Reading a Nanobody Interface with a Bacterial Cupin

The starting design is a nanobody that sits against loops and a neighbouring strand of a bacterial cupin type-2 domain-containing protein, using its three binding loops (CDRs) and part of its framework. All structures and outcomes here are computed predictions, and no affinity has been measured.

Target sequence: MNPVNANIFKNIPDQLPEELIECIFKRDNIQIERIISQGHITPAGQWYDQDWDEWIMLLQGEATLLYEKDRQTFHLIAGDYLLIPAHTRHRVEWTPPGLHTIWLAAHLR

Starting nanobody: QVQLVESGGGLVQAGGSLRLSCAASGSDVSTVHVGWYRQAPGKQRELVAAILISGNIYYADSVKGRFTLSRDNAKNTVYLQMNSLKPEDTAVYYCNVYDGDDYWGQGTQVTVSS

Co-folded model of the target and the binder:
Amino acid sequence: MNPVNANIFKNIPDQLPEELIECIFKRDNIQIERIISQGHITPAGQWYDQDWDEWIMLLQGEATLLYEKDRQTFHLIAGDYLLIPAHTRHRVEWTPPGLHTIWLAAHLR
Amino acid sequence: QVQLVESGGGLVQAGGSLRLSCAASGSDVSTVHVGWYRQAPGKQRELVAAILISGNIYYADSVKGRFTLSRDNAKNTVYLQMNSLKPEDTAVYYCNVYDGDDYWGQGTQVTVSS
């Protein structure tokens, strides 16, 4: 794999009809993604529930994340990070409409 | 039960100014995300300016330097000062608050004549 220096804040379309998820780097046990939300949320009635840990960091914008257990809510701003353990049902409740919210996610297997 | 009432719209000549107000009840504007959006006929609603939960203020490139967003916490009111108005600013302007859910006002019309 060729090394590439890149900027996570560049090459973002102005309008996103759905959340943009792009793989930056992948190996057998790790996948790193850029995720860009623009008012997108987890669809009603749906939850993420993964067999692996996910580390996330918010780089721009803000978001509300919800864990199903005890309805624990996280309000994330730029610079915040969170480890979502395996088998933790979670959903994105809100990202600001019209604003690019930029996430860095690491899936750890 | 969040209610948002926009006011201050109207007809103004290009180069003029208007101040929009969004009076909130049922939510404390000092502790939540607050935004102004606009929608011109035949176009999608677009973000104009917002106060993020962090306290940072975002402006769309098309209004930066001309519009100023502020809030008066004692009156639980958010203002959008719009200077150097252009015909392209003609739209219905909506106040938005996120406080566990999205809340929207009914909108106020801004019309900028050339």

Numbering runs sequentially along each chain and follows no antibody scheme. The binder's CDR2 lies over target Glu62, Ile77 and Leu99, while CDR1 and CDR3 meet at target Trp94. In the framework, Tyr37 hydrogen-bonds to the backbone of target Pro97, and Leu47 rests on target Gly98 and Leu99. Every replacement is made in the binder, and the starting design is the first running best.

What happens on changing leucine 52 to isoleucine and isoleucine 53 to glutamine? Both CDR2 residues touch target Glu62, and Leu52 also meets Leu99. The pair is expected to reduce affinity and is set aside. Gln53 and Tyr98 gain hydrogen bonds to target His75 and Thr64 respectively, but Ile52 loses Leu99, a nonpolar contact that may matter more.

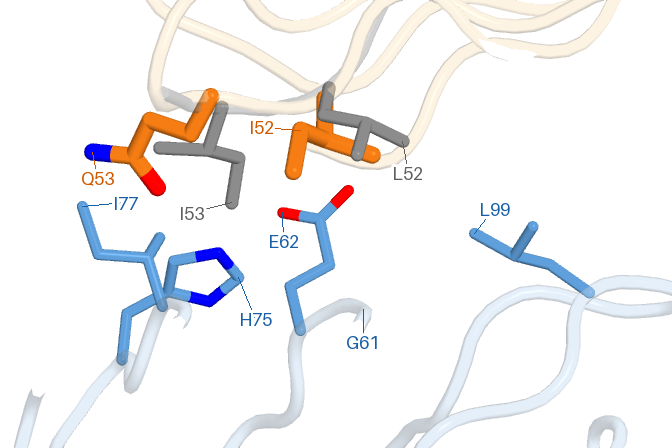
Leucine 52 to isoleucine and isoleucine 53 to glutamine, with old side chains gray, new ones orange, and target residues including Glu62, His75 and Leu99 blue. Dashes in these pictures mark polar contacts in a single prediction; a bond that most other predictions lack is treated as absent in the text.

What about leucine 52 to histidine with tyrosine 58 to tryptophan, two CDR2 positions that share target Leu99? This trial is expected to reduce affinity sharply. No reliable pose emerges; a polar ring and a bulkier neighbour may fit poorly around that leucine.

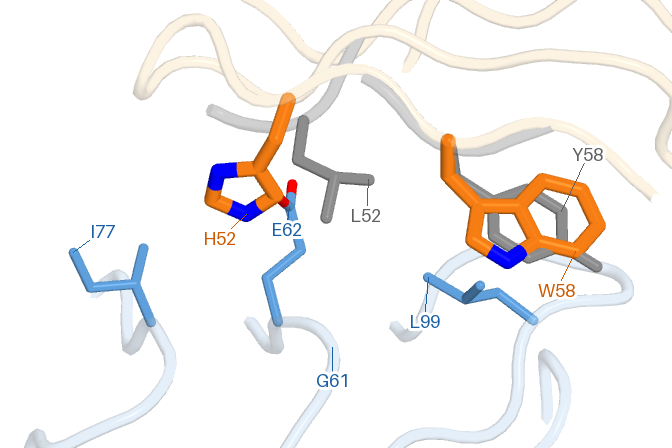
Leucine 52 to histidine and tyrosine 58 to tryptophan, laid onto the earlier pose near target Glu62 and Leu99.

How do leucine 52 to lysine and isoleucine 53 to leucine fare, given that both old residues lie against target Glu62? They are expected to reduce affinity greatly, and the binder's placement becomes uncertain. Lysine could pair with glutamate, but burying its charge beside target Leu99 may cost more.

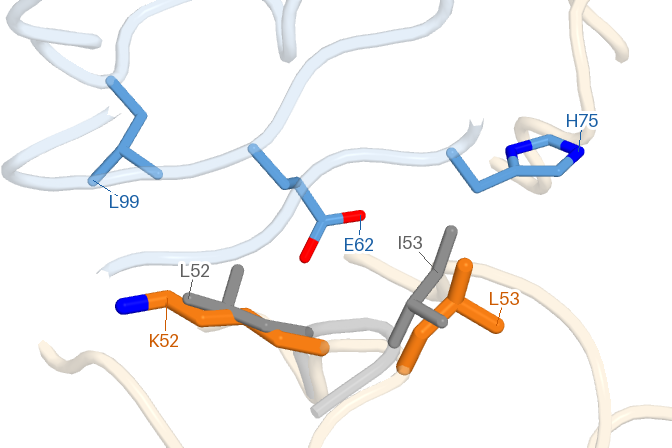
Leucine 52 to lysine and isoleucine 53 to leucine, laid onto the earlier pose near target Glu62, His75 and Leu99.

What follows from leucine 52 to isoleucine with tyrosine 98 to lysine? Leu52 spans target Glu62 and Leu99, while Tyr98 in CDR3 leans on target Trp94. The combination is expected to reduce affinity steeply and leaves no dependable pose. Ile52 does less badly when paired with Gln53, hinting that the lost aromatic ring adds to the damage.

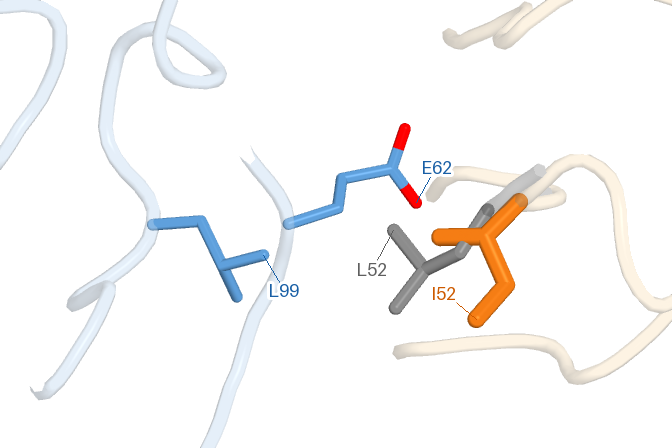
Leucine 52 to isoleucine, laid onto the earlier pose near target Glu62 and Leu99.

And histidine 33 to aspartate with aspartate 102 to proline? His33 in CDR1 hydrogen-bonds to target Glu62 and touches Trp94 and Pro96; Asp102 in CDR3 only grazes target Trp94 and Pro97. These replacements are expected to reduce affinity severely. The pose is unresolved, but Asp33 plausibly repels Glu62, and proline may distort CDR3.

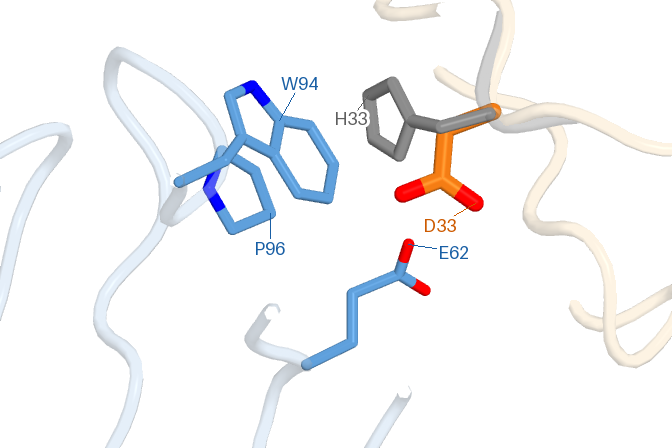
Histidine 33 to aspartate, laid onto the earlier pose near target Glu62, Trp94 and Pro96.

Where does leucine 52 to alanine with tyrosine 58 to histidine lead, when both old side chains cover target Leu99? It is expected to reduce affinity by a wide margin. No trustworthy pose remains, perhaps because the smaller residues leave that leucine exposed.

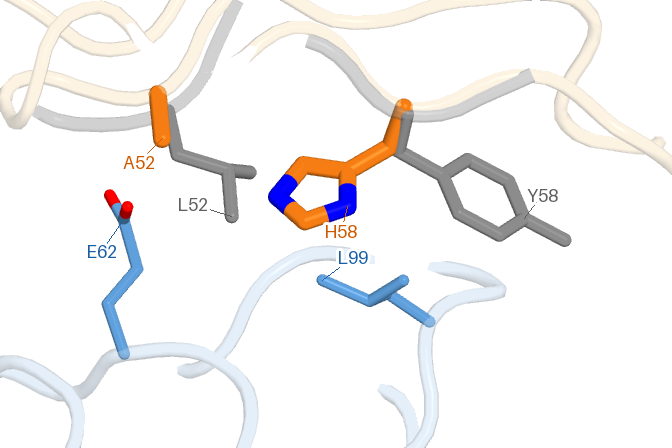
Leucine 52 to alanine and tyrosine 58 to histidine, laid onto the earlier pose near target Glu62 and Leu99.

What of leucine 52 to valine and serine 54 to threonine? Leu52 contacts target Glu62 and Leu99, and Ser54, also in CDR2, contacts target Ile77. Though chemically modest, the pair is expected to reduce affinity greatly. The new contacts are uncertain, but both side chains branch near the backbone, which may crowd the loop.

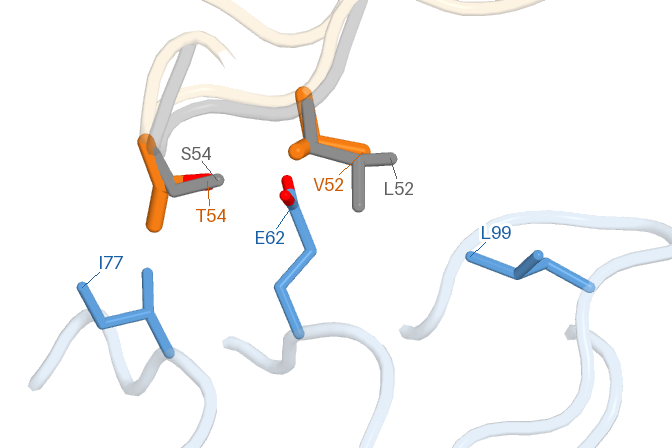
Leucine 52 to valine and serine 54 to threonine, laid onto the earlier pose near target Glu62, Ile77 and Leu99.

How do leucine 52 to tyrosine and isoleucine 53 to lysine fare, at the positions covering target Glu62 and Leu99? They are expected to enhance affinity, and this design becomes the running best. In a shifted pose, Tyr52 reaches target Trp94, Pro96, Pro97 and Leu99 and hydrogen-bonds to the Pro97 backbone, while Lys53 meets target His75. Binder Ser54 gains hydrogen bonds to Glu62, though binder His33 and Tyr37 lose their bonds to the target. Broader coverage may explain the gain, but neither replacement can be credited alone.

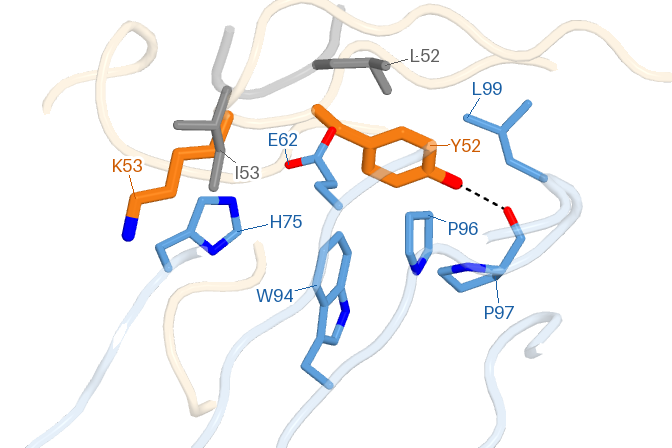
Leucine 52 to tyrosine and isoleucine 53 to lysine, with target His75, Trp94, Pro97 and Leu99.

What happens with histidine 33 to tyrosine and tyrosine 52 to leucine? His33 now touches only target Trp94, and Tyr52 stretches from there to Leu99. This trial is expected to enhance affinity, so Tyr33 and Leu52 join Lys53 in the running best. The pose moves again: Tyr33 lies against target Glu62, Trp94 and Pro96, and Leu52 against target Gly61, Glu62 and Leu99. Binder Tyr37 regains its bond to Pro97 as Ser54 loses those to Glu62. A tyrosine at 33 may cover Trp94 and Pro96 without displacing the framework.

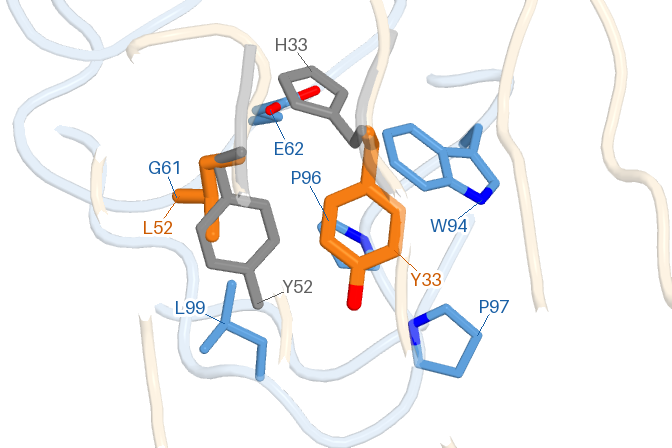
Histidine 33 to tyrosine and tyrosine 52 to leucine, with the old binder laid onto the new pose near target Glu62, Trp94, Pro96 and Leu99.

What about threonine 31 to lysine with aspartate 102 to threonine? Thr31 in CDR1 has no lasting target contact, and Asp102 rests against target Trp94. The pair is expected to enhance affinity, and both are carried forward. Lys31 finds no steady partner and Thr102 only brushes Trp94; Ser54 gains target Ile77, while Tyr98 loses a hydrogen bond to target Thr64. These contacts do not explain the gain.

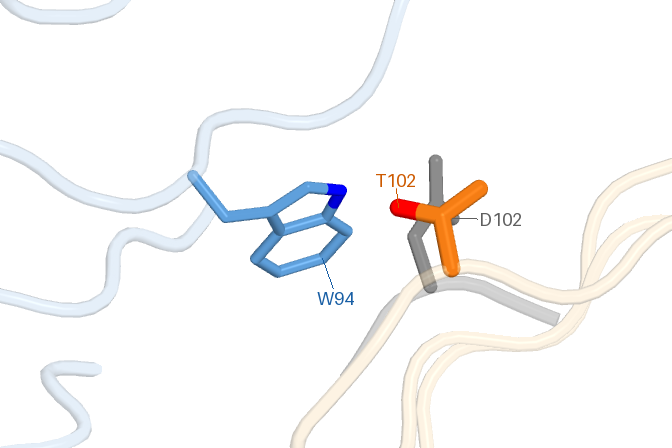
Aspartate 102 to threonine, beside target Trp94.

What comes of tyrosine 33 to arginine and serine 54 to leucine? Tyr33 covers target Glu62, Trp94 and Pro96, and Ser54 touches target Ile77. The trial is expected to reduce affinity sharply, with no settled pose. Arginine may be a poor substitute for the ring, or leucine too large for serine's place.

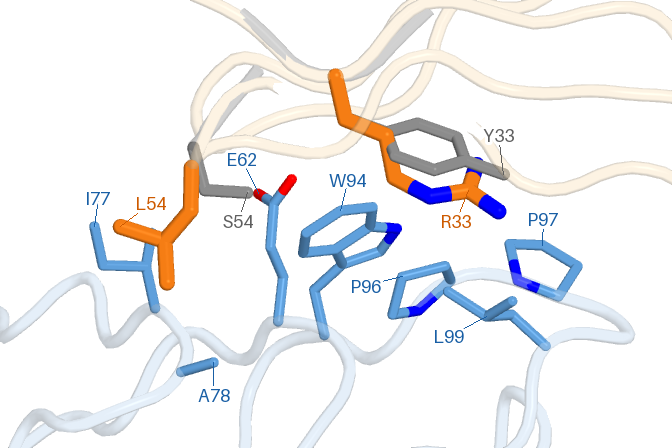
Tyrosine 33 to arginine and serine 54 to leucine, laid onto the earlier pose near target Glu62, Ile77 and Trp94.

And leucine 52 to lysine with tyrosine 98 to aspartate? Leu52 meets target Gly61, Glu62 and Leu99, and Tyr98 now spans target Thr64, His75 and Trp94. Together the replacements are expected to reduce affinity greatly. The binder cannot be placed reliably, probably because charged groups are costly to bury at these packing sites.

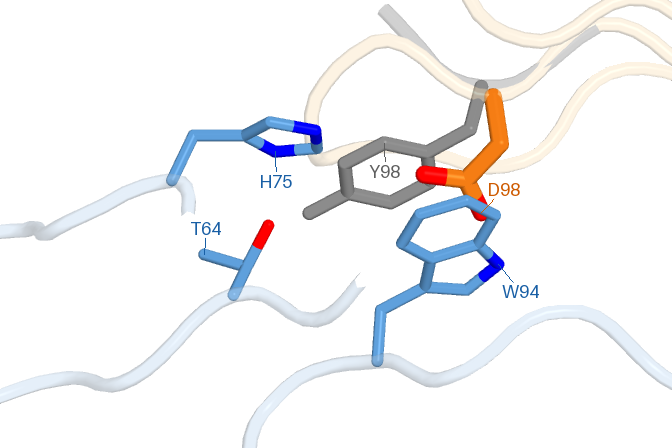
Tyrosine 98 to aspartate, laid onto the earlier pose near target Thr64, His75 and Trp94.

How does leucine 52 to glycine with threonine 102 to tyrosine compare? Leu52 bridges target Gly61, Glu62 and Leu99, while Thr102 skims target Trp94. This is expected to reduce affinity steeply. The binder shifts, and Tyr102 hydrogen-bonds to Trp94 and meets target Pro97, but Gly52 hardly reaches Glu62. The added ring apparently cannot repay the packing lost in CDR2.

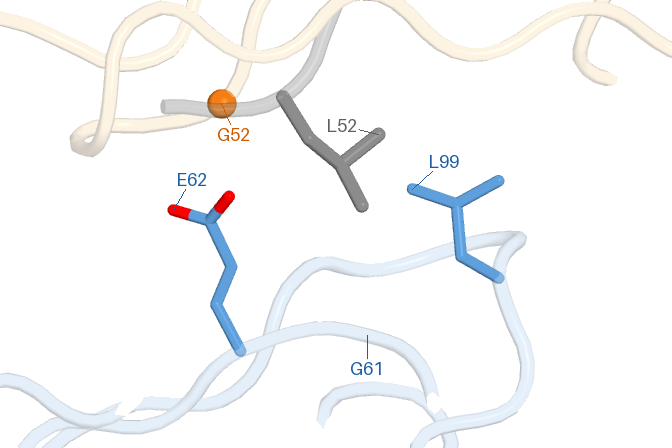
Leucine 52 to glycine, with target Gly61, Glu62 and Leu99.

What follows from leucine 52 to isoleucine and tyrosine 98 to arginine, at the target's Leu99 and Trp94 patches respectively? They are expected to reduce affinity severely. In a shifted pose, Ile52 keeps leucine's partners and adds target Pro96, but Arg98 holds only Trp94, losing target Thr64 and His75. Binder Tyr37 also loses Pro97, and these losses may together explain the drop.

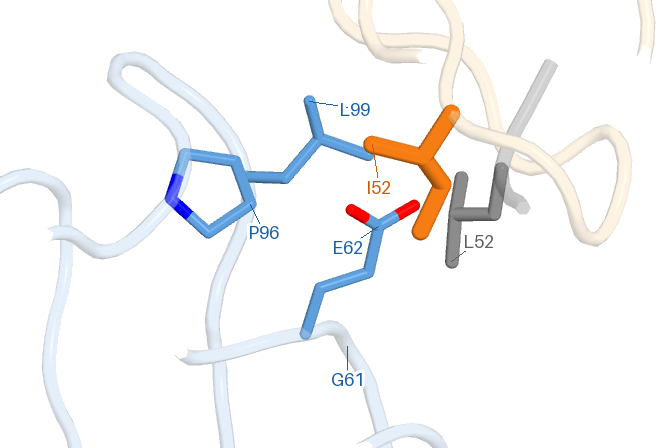
Leucine 52 to isoleucine, with target Gly61, Glu62, Pro96 and Leu99.

What of lysine 53 to arginine with tyrosine 58 to aspartate? Lys53 lies along target His75 and Ile77 and bonds through its backbone to Glu62, while Tyr58 touches target Leu99. Affinity is expected to stay about the same, so the running best stands. Both new residues keep those contacts, which suggests some tolerance at these positions, although opposing effects could cancel.

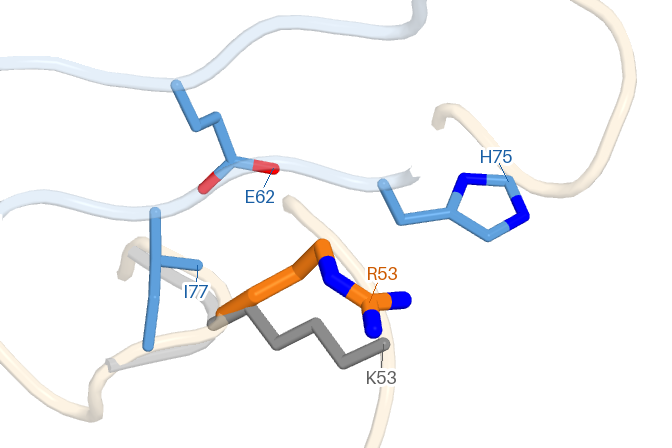
Lysine 53 to arginine, with target Glu62, His75 and Ile77.

Where do tyrosine 33 to leucine and tyrosine 98 to lysine lead, when both old rings touch target Trp94? They are expected to reduce affinity by a wide margin. No credible pose is found, consistent with that tryptophan favoring aromatic neighbours.

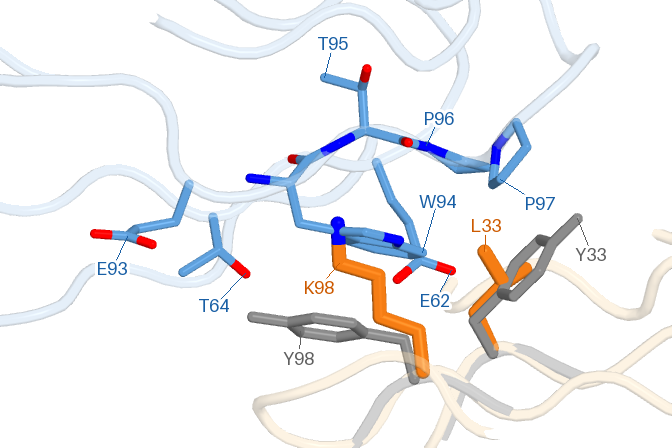
Tyrosine 33 to leucine and tyrosine 98 to lysine, laid onto the earlier pose near target Glu62, Thr64, Trp94 and Pro96.

How do leucine 52 to glycine and tyrosine 98 to phenylalanine fare? Leu52 sits on target Gly61, Glu62 and Leu99, and Tyr98 on target Thr64, His75 and Trp94. The pair is expected to reduce affinity greatly. Gly52 merely grazes Glu62, and Phe98 keeps only Trp94. In both glycine variants, binder Tyr33 loses Glu62 and Lys53 loses target Ile77, so Leu52 may also help seat its neighbours.

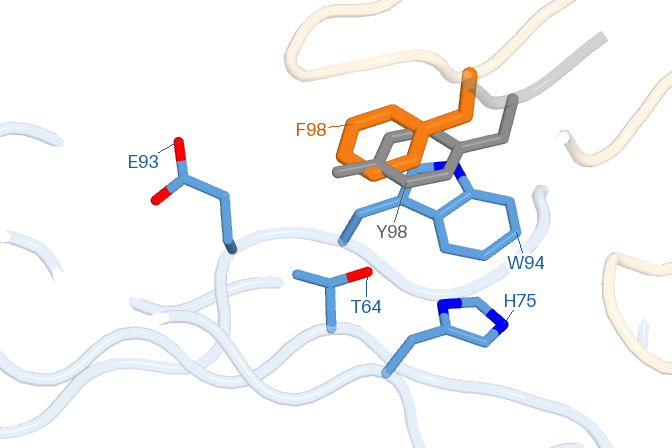
Tyrosine 98 to phenylalanine, with target Thr64, His75 and Trp94.

The best design overall carries threonine 31 to lysine, histidine 33 to tyrosine, isoleucine 53 to lysine and aspartate 102 to threonine. Together these are expected to enhance affinity greatly over the start, and the interface is predicted with confidence.

Final nanobody: QVQLVESGGGLVQAGGSLRLSCAASGSDVSKVYVGWYRQAPGKQRELVAAILKSGNIYYADSVKGRFTLSRDNAKNTVYLQMNSLKPEDTAVYYCNVYDGDTYWGQGTQVTVSS

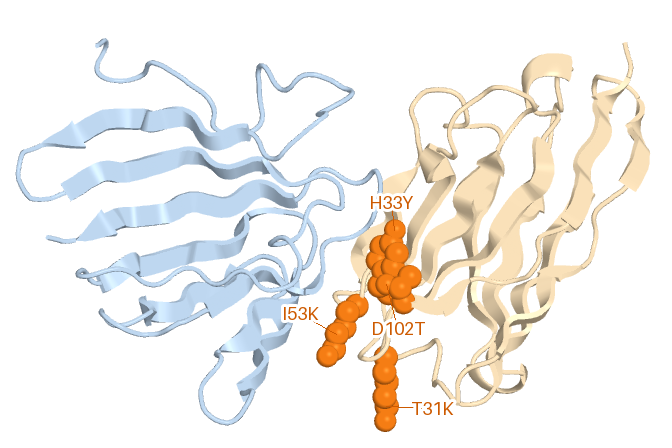
The final complex, with the target pale blue, the binder pale orange, and side chains that differ from the start as orange spheres.

Against this target, the predictions favor tyrosines at binder positions 33 and 98 around target Trp94, and leucine at 52 across target Gly61, Glu62 and Leu99. They favor a long, positive side chain at 53 along target His75 and Ile77, with a small serine at 54. Framework Tyr37 and Leu47, never replaced, hold the target loop from Pro97 to Leu99. Binder position 58 may be more forgiving, and Lys31 with Thr102 is favored for unclear reasons.

The predictions disfavor small, beta-branched or charged residues at 52, nonaromatic residues at 33, and loss of the tyrosine at 98. Because every trial pairs two replacements, each preference for a single position remains an inference.